The target was imidazole glycerol-phosphate synthase.

Target sequence: MIVRKNDEDERESTNESARGGMDARERRERAKTGKSSLEQISRVYGNQAVVVSIDPRRVYVNDPDDVPYKVIRVTNPGPNGEEYAWYQCTVSGGREGRPIGAYELAKAVEELGAGEILLNCIDCDGQGKGFDTDLVKLISDSVGIPVIASSGAGTPEHFSEVFETTNASAALAAGIFHRKEVPIQSVKEHLLEKSIEVRM

Starting minibinder sequence: RRSREVWRLEDDEFVVTIRLREGDDEDEYVIEAQHYFADGSSGDPLVKIIVVAPKEDVPRVLERVKRMARALFEVLKELLRRQ

The two are predicted to dock like this:
Amino acid sequence: MIVRKNDEDERESTNESARGGMDARERRERAKTGKSSLEQISRVYGNQAVVVSIDPRRVYVNDPDDVPYKVIRVTNPGPNGEEYAWYQCTVSGGREGRPIGAYELAKAVEELGAGEILLNCIDCDGQGKGFDTDLVKLISDSVGIPVIASSGAGTPEHFSEVFETTNASAALAAGIFHRKEVPIQSVKEHLLEKSIEVRM
Amino acid sequence: RRSREVWRLEDDEFVVTIRLREGDDEDEYVIEAQHYFADGSSGDPLVKIIVVAPKEDVPRVLERVKRMARALFEVLKELLRRQ
């Protein structure tokens, strides 16, 4: 189940959805500029959806200069009082990290022509305690393509939190909707109450 | 529903594969990149790219998706070197 925010341009101009084919045209024209083969493929076909899935894990550090990755100040300190973290790409369901940063990978795949990024927060998965808004903010602020927040939602308030504090374009939750603990409609109603417009 | 591997590129560090999932109206080309473990096995994908395309000549579309997969392979090699 995915809750997607309305595009501000969609809200202001419903007829521009009919002209939304300009996004496809713009992609085709960019492909003609001699960009990489990946970018040319994406832009030439216009209507292709290129979704990149990334499964980051938070890694706490005491000093931002200790690592070569993009580091942020976290809203909640780590177990040993660490005030900073970076996000590491993982494998094996998040059990093994690789020396590749999620920020760096997100920037790279955007440059390759990715159409949107799905962020699965390994540390929040299945907990129901909310999205990792630090992660989502980092990535959604850093790229110009849509970012889908995933893993961790347990209440309608978690959805408003991620949309109010980050530039996420959508939020995904499966467990709470599959188990019928929270109706998706009550999430949409909560978001509308907070003036967050979503696709119905 | 059923997917099949239609291409791969690998060296001693990474494998990038393309799997094709044919649908009724659209096809999905799933690019997966995996880093090899020391024992020569690979784990779950480090990154997955899903390219959804209208039905058309599979060999032609596949050639375009292969270019994307090769670019991903090179990007991952570059990101690893910056470490």

All structures and binding outcomes here were computed predictions, not measurements.

Round 1 put glycine in place of the binder's Ala71, which grazed target Leu112, and asparagine in place of Gln83, which hydrogen-bonded to target Tyr69 and the Pro99 backbone. After these substitutions, the binder showed a predicted gain in affinity and became the incumbent. Both positions kept their contacts, while binder His35 gained a backbone hydrogen bond to target Arg98 and binder Val75 met target Ala108. The binder may have settled more closely, but neither substitution could be credited alone.

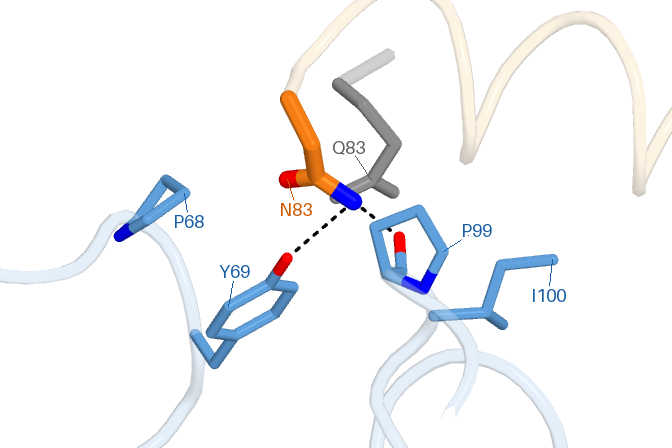
Asparagine (orange) in place of binder Gln83 (gray), with target Pro68, Tyr69, Pro99 and Ile100 in blue. Each close-up shows one of several predicted models, with close polar atoms joined by dashes; the text follows the consensus of the predictions, so the two can differ.

Round 2 tried glutamine in place of binder Leu46, methionine in place of Val47 and valine in place of Arg64. On the target, the leucine had touched Cys89, Val91 and Arg98, the valine Leu105, and the arginine Ile41. Predicted binding went down sharply. Binder Met47 reached more hydrophobic surface, but Gln46 turned to the target's Thr90 backbone, the pose shifted, and binder His35 lost target Arg98. A polar group in a largely hydrophobic spot was a plausible cause.

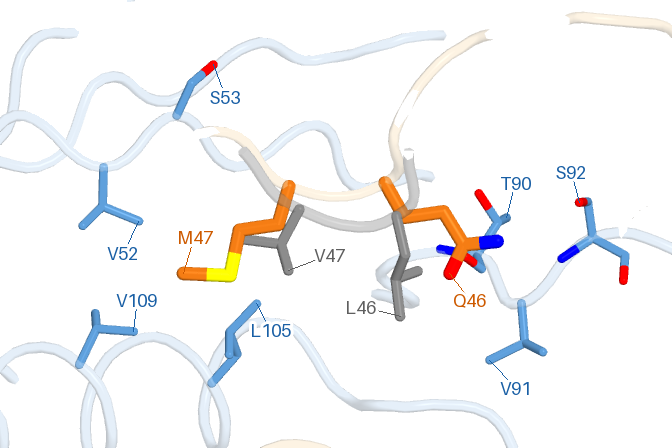
Glutamine and methionine in place of binder Leu46 and Val47, with target Val52, Thr90, Val91 and Leu105.

Round 3 placed valine at binder Ser41, which had no steady partner, proline at Asp44, which lay against target Ser92, and phenylalanine at Met68, which touched target Leu38 and Val50. The computed call was much worse. Binder Phe68 met target Val50 and Leu112, Val41 stayed clear of the interface, and Pro44 only brushed it. Proline's rigidity may have distorted the binder's loop.

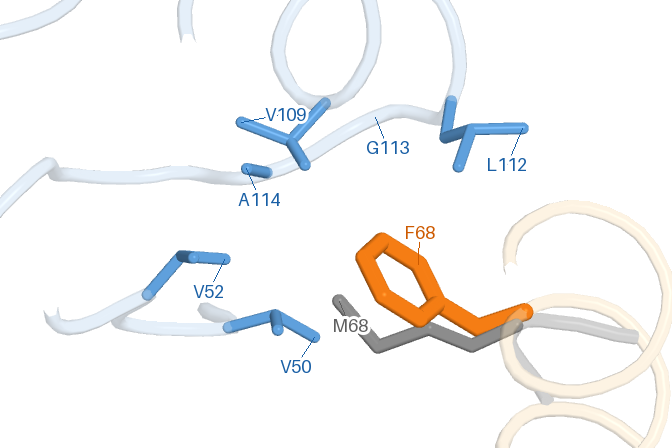
Phenylalanine in place of binder Met68, the old binder overlaid on the new pose, with target Val50, Val52 and Leu112.

Round 4 put isoleucine in place of both Val47 and Val52 in the binder's fourth strand, and glutamine in place of Val51. These had touched target Leu105, the Ala49 backbone and Val50, respectively. The modelled association seemed to hold, and the incumbent stayed. Binder Ile47 added target Val52 and Ile54, whereas binder Ile52 lost the backbone pairing, so gains and losses may have cancelled.

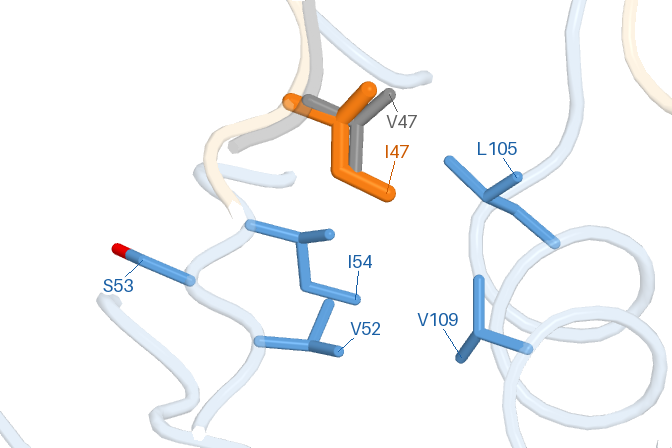
Isoleucine in place of binder Val47, with target Val52, Ile54 and Leu105.

Round 5 introduced histidine in place of binder Phe14, which rested on target Ile100, and aspartate in place of Leu72, which skimmed target Val109 and Leu112. The predicted complex was far weaker. Binder His14 found no lasting partner, the pose moved, and His35 came off target Arg98. Both substitutions removed hydrophobic side chains, and a carboxylate beside nonpolar residues was probably costly.

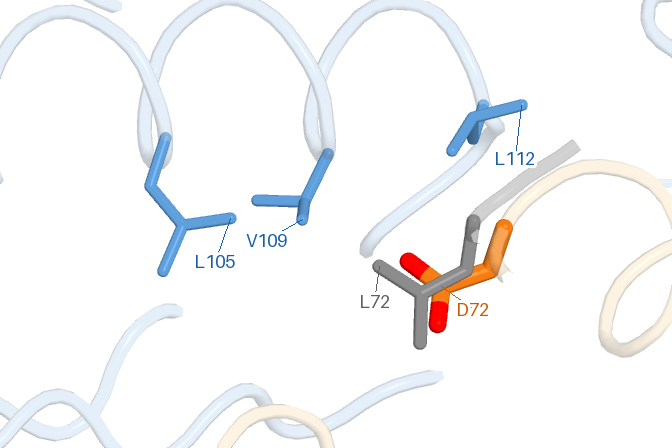
Aspartate in place of binder Leu72, with target Leu105, Val109 and Leu112.

Round 6 set leucine in place of binder Lys48 and Ile50, whose backbones paired with target Ser53 and Val51, and isoleucine in place of Met68, which touched target Leu38 and Val50. The binder then showed a loss in predicted affinity relative to the incumbent. Both pairings survived, but binder Ile68 traded target Val50 for Ile41, and binder His35 lost its backbone bond to target Arg98. Branched isoleucine may have fitted this helix position poorly.

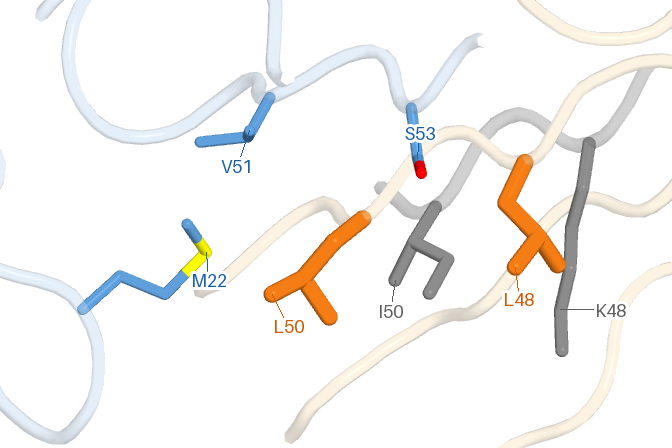
Leucine in place of binder Lys48 and Ile50, with target Met22, Val51 and Ser53.

Round 7 brought glycine in place of binder Asp44, serine in place of Ala53 and phenylalanine in place of Met68. The aspartate had leaned on target Ser92, the alanine had grazed Tyr45, and the methionine had met Leu38 and Val50. Predicted binding went up, making this design the incumbent. Binder Phe68 nestled among target Val50, Val52, Leu112 and Ala114, while the glycine and serine made only slight contact. Binder Gly43 paired with the backbone of target Ser92, and binder Glu26 and Glu28 formed salt bridges with target Arg43, although binder Leu46 loosened. Since Phe68 had also appeared in round 3's loss, the ring was no guarantee; it may have paid off only beside an accommodating loop.

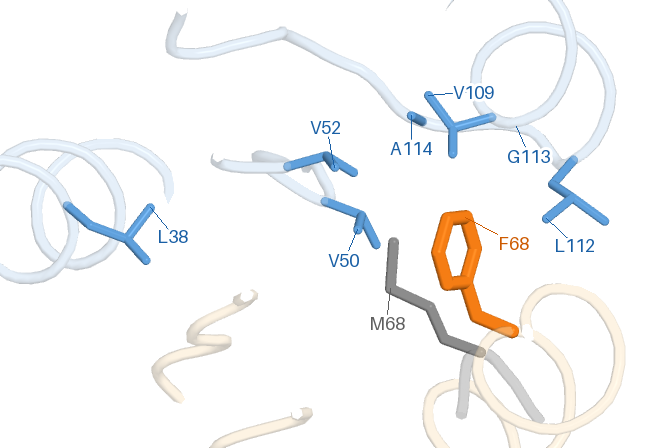
Phenylalanine in place of binder Met68, with target Val50, Val52, Leu112 and Ala114.

Round 8 tried serine in place of binder Gly44 and tyrosine in place of Leu76. The glycine had lightly touched target Val91, and the leucine Ile100 and Leu105. The prediction was much worse. Binder Ser44 met target Ser92 and binder Tyr76 met target Ile100, but the backbone pairing of binder Gly43 broke. That bond may have needed a loop shape most accessible with glycine next door.

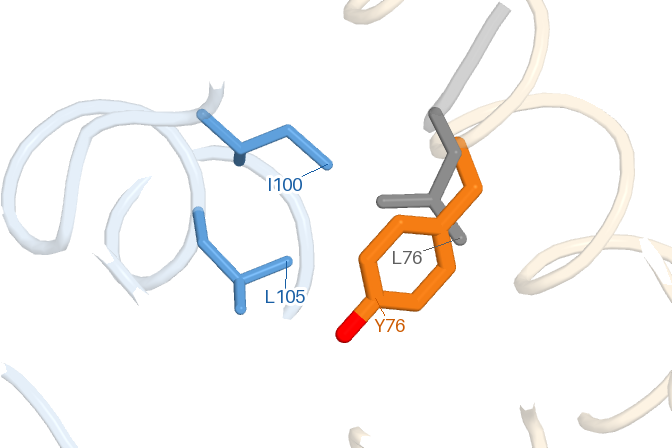
Tyrosine in place of binder Leu76, with target Ile100 and Leu105.

Round 9 put tryptophan in place of binder Phe37 and Ser42, both partners of target Arg98, and serine in place of Gly43, which bonded to target Ser92. The modelled association seemed to deteriorate. Binder Trp37 added target Pro99, but binder Trp42 held nothing steadily, and Ser43 exchanged target Ser92 for Arg95. Losing the loop's backbone hydrogen bonds probably outweighed the additions.

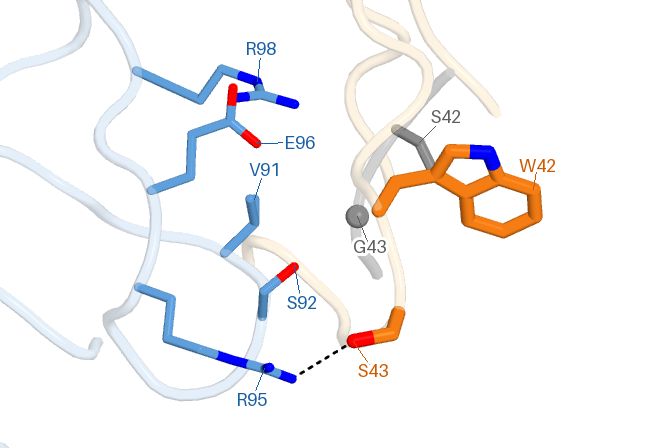
Serine and tryptophan in place of binder Gly43 and Ser42, with target Ser92, Arg95 and Arg98.

Round 10 introduced threonine in place of binder Glu26, asparagine in place of Leu79 and isoleucine in place of Asn83. On the target, the glutamate had bridged to Arg43, the leucine had covered Glu104 and Leu105, and the asparagine had grazed Pro68. The computed complex was much weaker. Binder Thr26 lost the bridge, Asn79 moved to target Ile100, and binder Ile83 lay on target Tyr69 and Pro99. The terminal packing apparently could not repay the lost charge pair and hydrophobic cover.

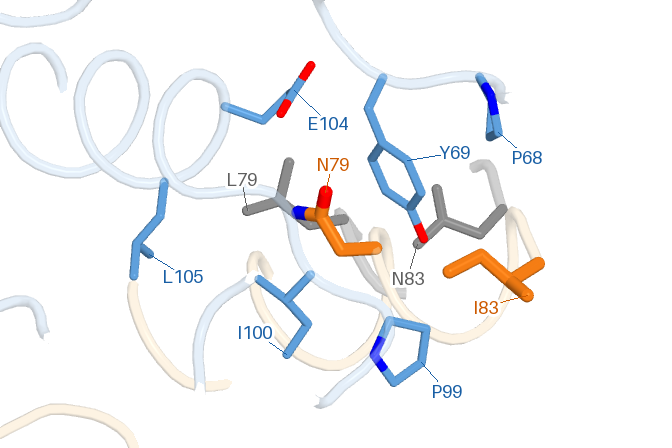
Asparagine and isoleucine in place of binder Leu79 and Asn83, with target Tyr69, Pro99, Ile100 and Leu105.

Round 11 set valine in place of binder Arg64, methionine in place of Val75 and glutamate in place of Asn83. The arginine had bonded to the backbones of target Asn47 and Gln48, the valine had touched Ala108 and Leu112, and the asparagine had skimmed Pro68. Afterwards, predicted affinity fell below the incumbent's. Binder Met75 kept the same partners and Glu83 remained peripheral, but Val64 moved to target Ser37 and Leu38 in an altered pose. Valine's side chain could not donate arginine's hydrogen bonds, which likely contributed.

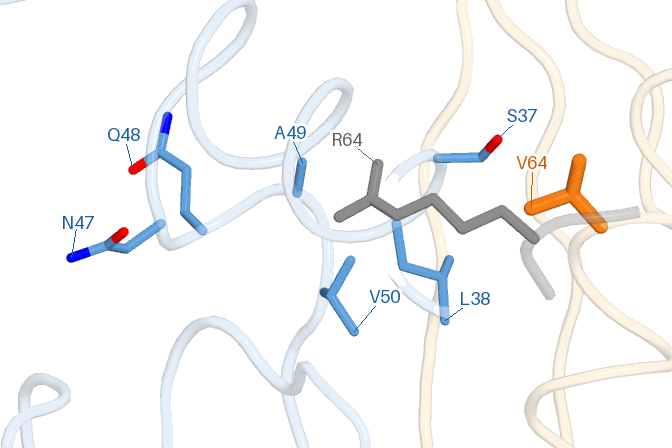
Valine in place of binder Arg64, with target Ser37, Leu38, Asn47 and Gln48.

Round 12 combined serine in place of binder Gly43, the partner of target Ser92, with leucine in place of Arg64, the partner of target Asn47 and Gln48. Computed binding went down. Binder Ser43 reached target Glu96 and kept a bond to Ser92, though not the backbone pairing. Binder Leu64 settled on target Ser37, Gln40 and Ile41 as the pose shifted and binder Glu26 lost its salt bridge. Again, packing seemed a poor replacement for directional bonds.

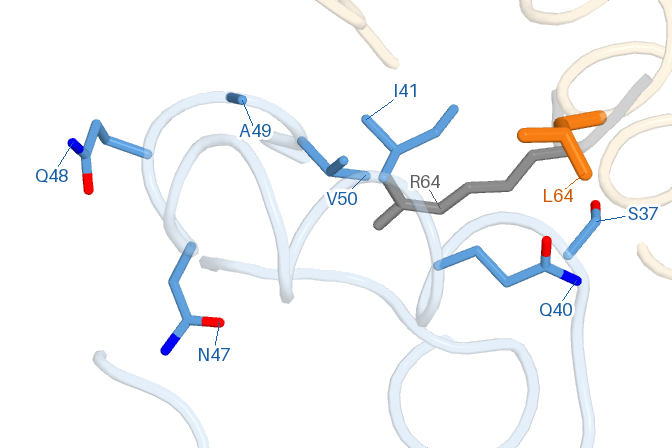
Leucine in place of binder Arg64, with target Ser37, Gln40, Ile41 and Asn47.

Round 13 tried methionine in place of binder Gly44 and tyrosine in place of Asn83, which had only brushed target Val91 and Pro68, respectively. The computed verdict was far worse. Binder Met44 made glancing contacts, Tyr83 rested on target Tyr69, and the binder shifted, losing its Glu26 salt bridge. As in round 8, giving up glycine may have disturbed the loop.

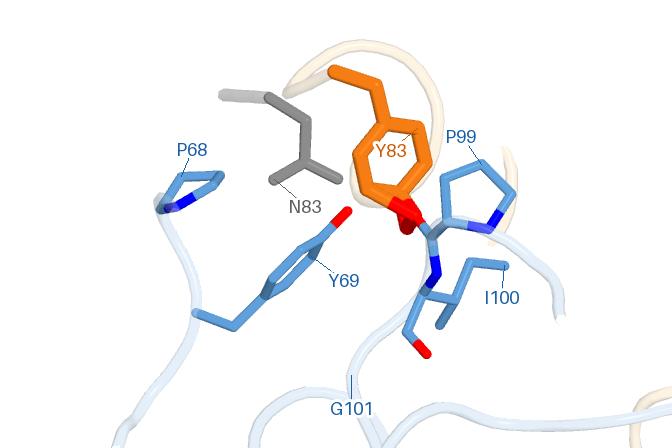
Tyrosine in place of binder Asn83, with target Pro68, Tyr69 and Pro99.

Round 14 put valine in place of binder Ile49, alanine in place of Val52 and tyrosine in place of Leu79. The isoleucine had touched target Val50 and Val52, the valine Ser42, Arg43 and the Asn47 backbone, and the leucine Glu104 and Leu105. The predicted association appeared to worsen. Binder Val49 lost target Val50, and binder Ala52 touched target Asn47 without the backbone bond. Binder Tyr79 bonded to the backbone of target Glu104 but left Leu105. Thinner hydrophobic packing was the likely cost.

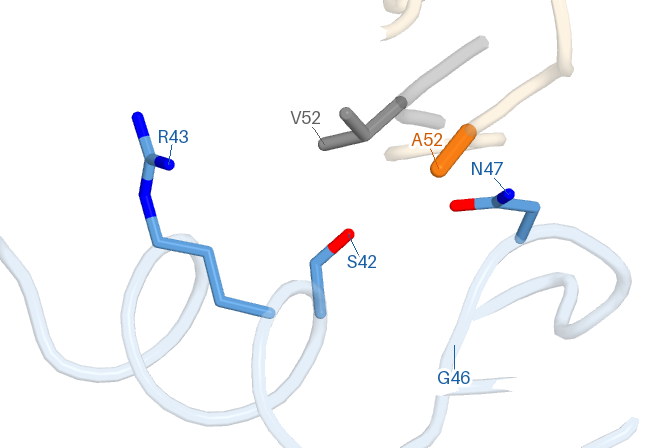
Alanine in place of binder Val52, with target Ser42, Arg43 and Asn47.

Round 15 introduced arginine in place of both binder Glu26, which bridged to target Arg43, and binder Leu46, which sat loosely near target Cys89, Val91 and Ile100. The modelled complex was far weaker. Neither arginine found a firm partner, the pose changed, and the salt bridges to target Arg43 disappeared. Charge repulsion at one site and a charge amid hydrophobic residues at the other were plausible reasons.

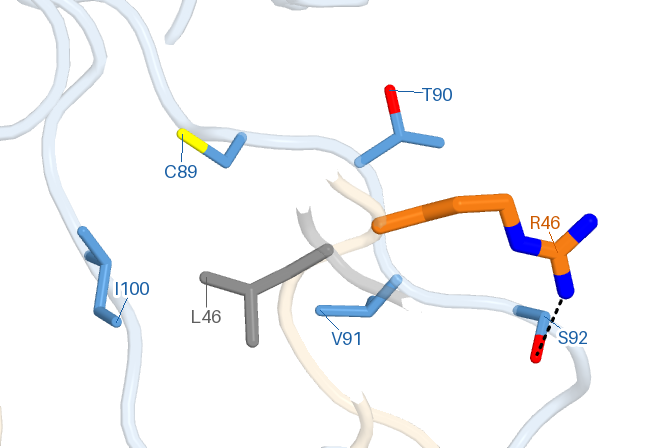
Arginine in place of binder Leu46, with target Cys89, Val91 and Ile100.

Round 16 set tyrosine in place of binder Phe37 and Lys48, and alanine in place of Leu46. The phenylalanine had touched target Arg98, the lysine Leu38 and the Ser53 backbone, and the leucine, faintly, the patch around Val91. The binder showed a large predicted loss in affinity. Its Tyr37 kept target Arg98, but its Tyr48 lost target Leu38, the alanine skimmed less surface, and binder Glu28 lost its salt bridge in a shifted pose. Leucine's bulk may have helped seat the strand, though the contacts did not single out a cause.

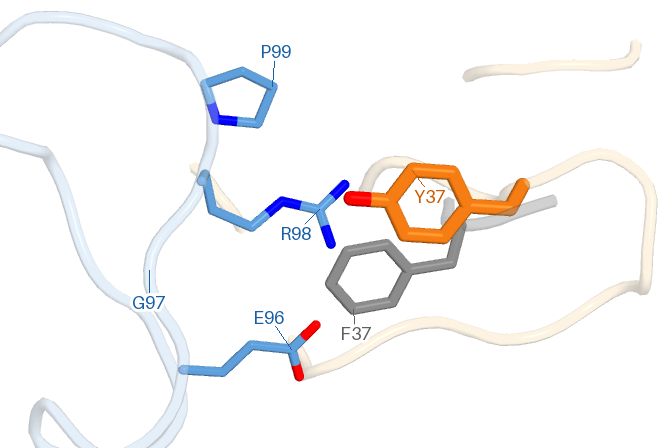
Tyrosine in place of binder Phe37, with target Glu96, Arg98 and Pro99.

The best design was the incumbent from round 7, predicted to bind far better than the start. It carried Gly71 and Asn83 from round 1, together with Gly44, Ser53 and Phe68.

Final sequence: RRSREVWRLEDDEFVVTIRLREGDDEDEYVIEAQHYFADGSSGGPLVKIIVVSPKEDVPRVLERVKRFARGLFEVLKELLRRN

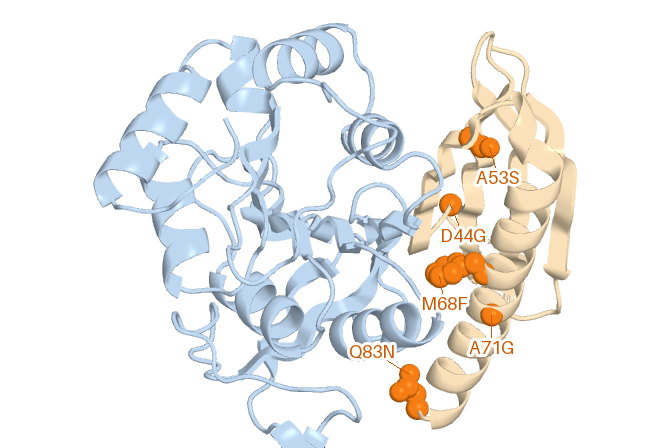
The final complex, with the target pale blue, the binder pale orange and the side chains changed from the start as orange spheres.

Because substitutions always came in groups, preferences at single positions remained inferences. The predictions favored a binder strand whose backbone paired with target Ser53 and Asn47 through binder positions 48 and 52, with branched hydrophobic side chains at 49, 50 and 52. Beside it, they favored a helix presenting phenylalanine at 68 to the patch around target Val50 and Leu112, and aliphatic residues at 75 and 79 to target Ala108 and Leu105. The favored polar anchors were binder glutamates at 26 and 28 facing target Arg43, arginine at 64 facing the backbone of target Asn47 and Gln48, and binder His35 and Ser42 holding target Arg98 with help from binder Phe37. Glycines at binder 43 and 44 appeared to let the loop pair with target Ser92.

Predicted binding fell in designs that replaced those glycines or the binder's Glu26 or Arg64, trimmed positions 46, 49 or 52, or put polar or charged groups at 14, 46, 72 or 79. Added contacts elsewhere did not rescue them.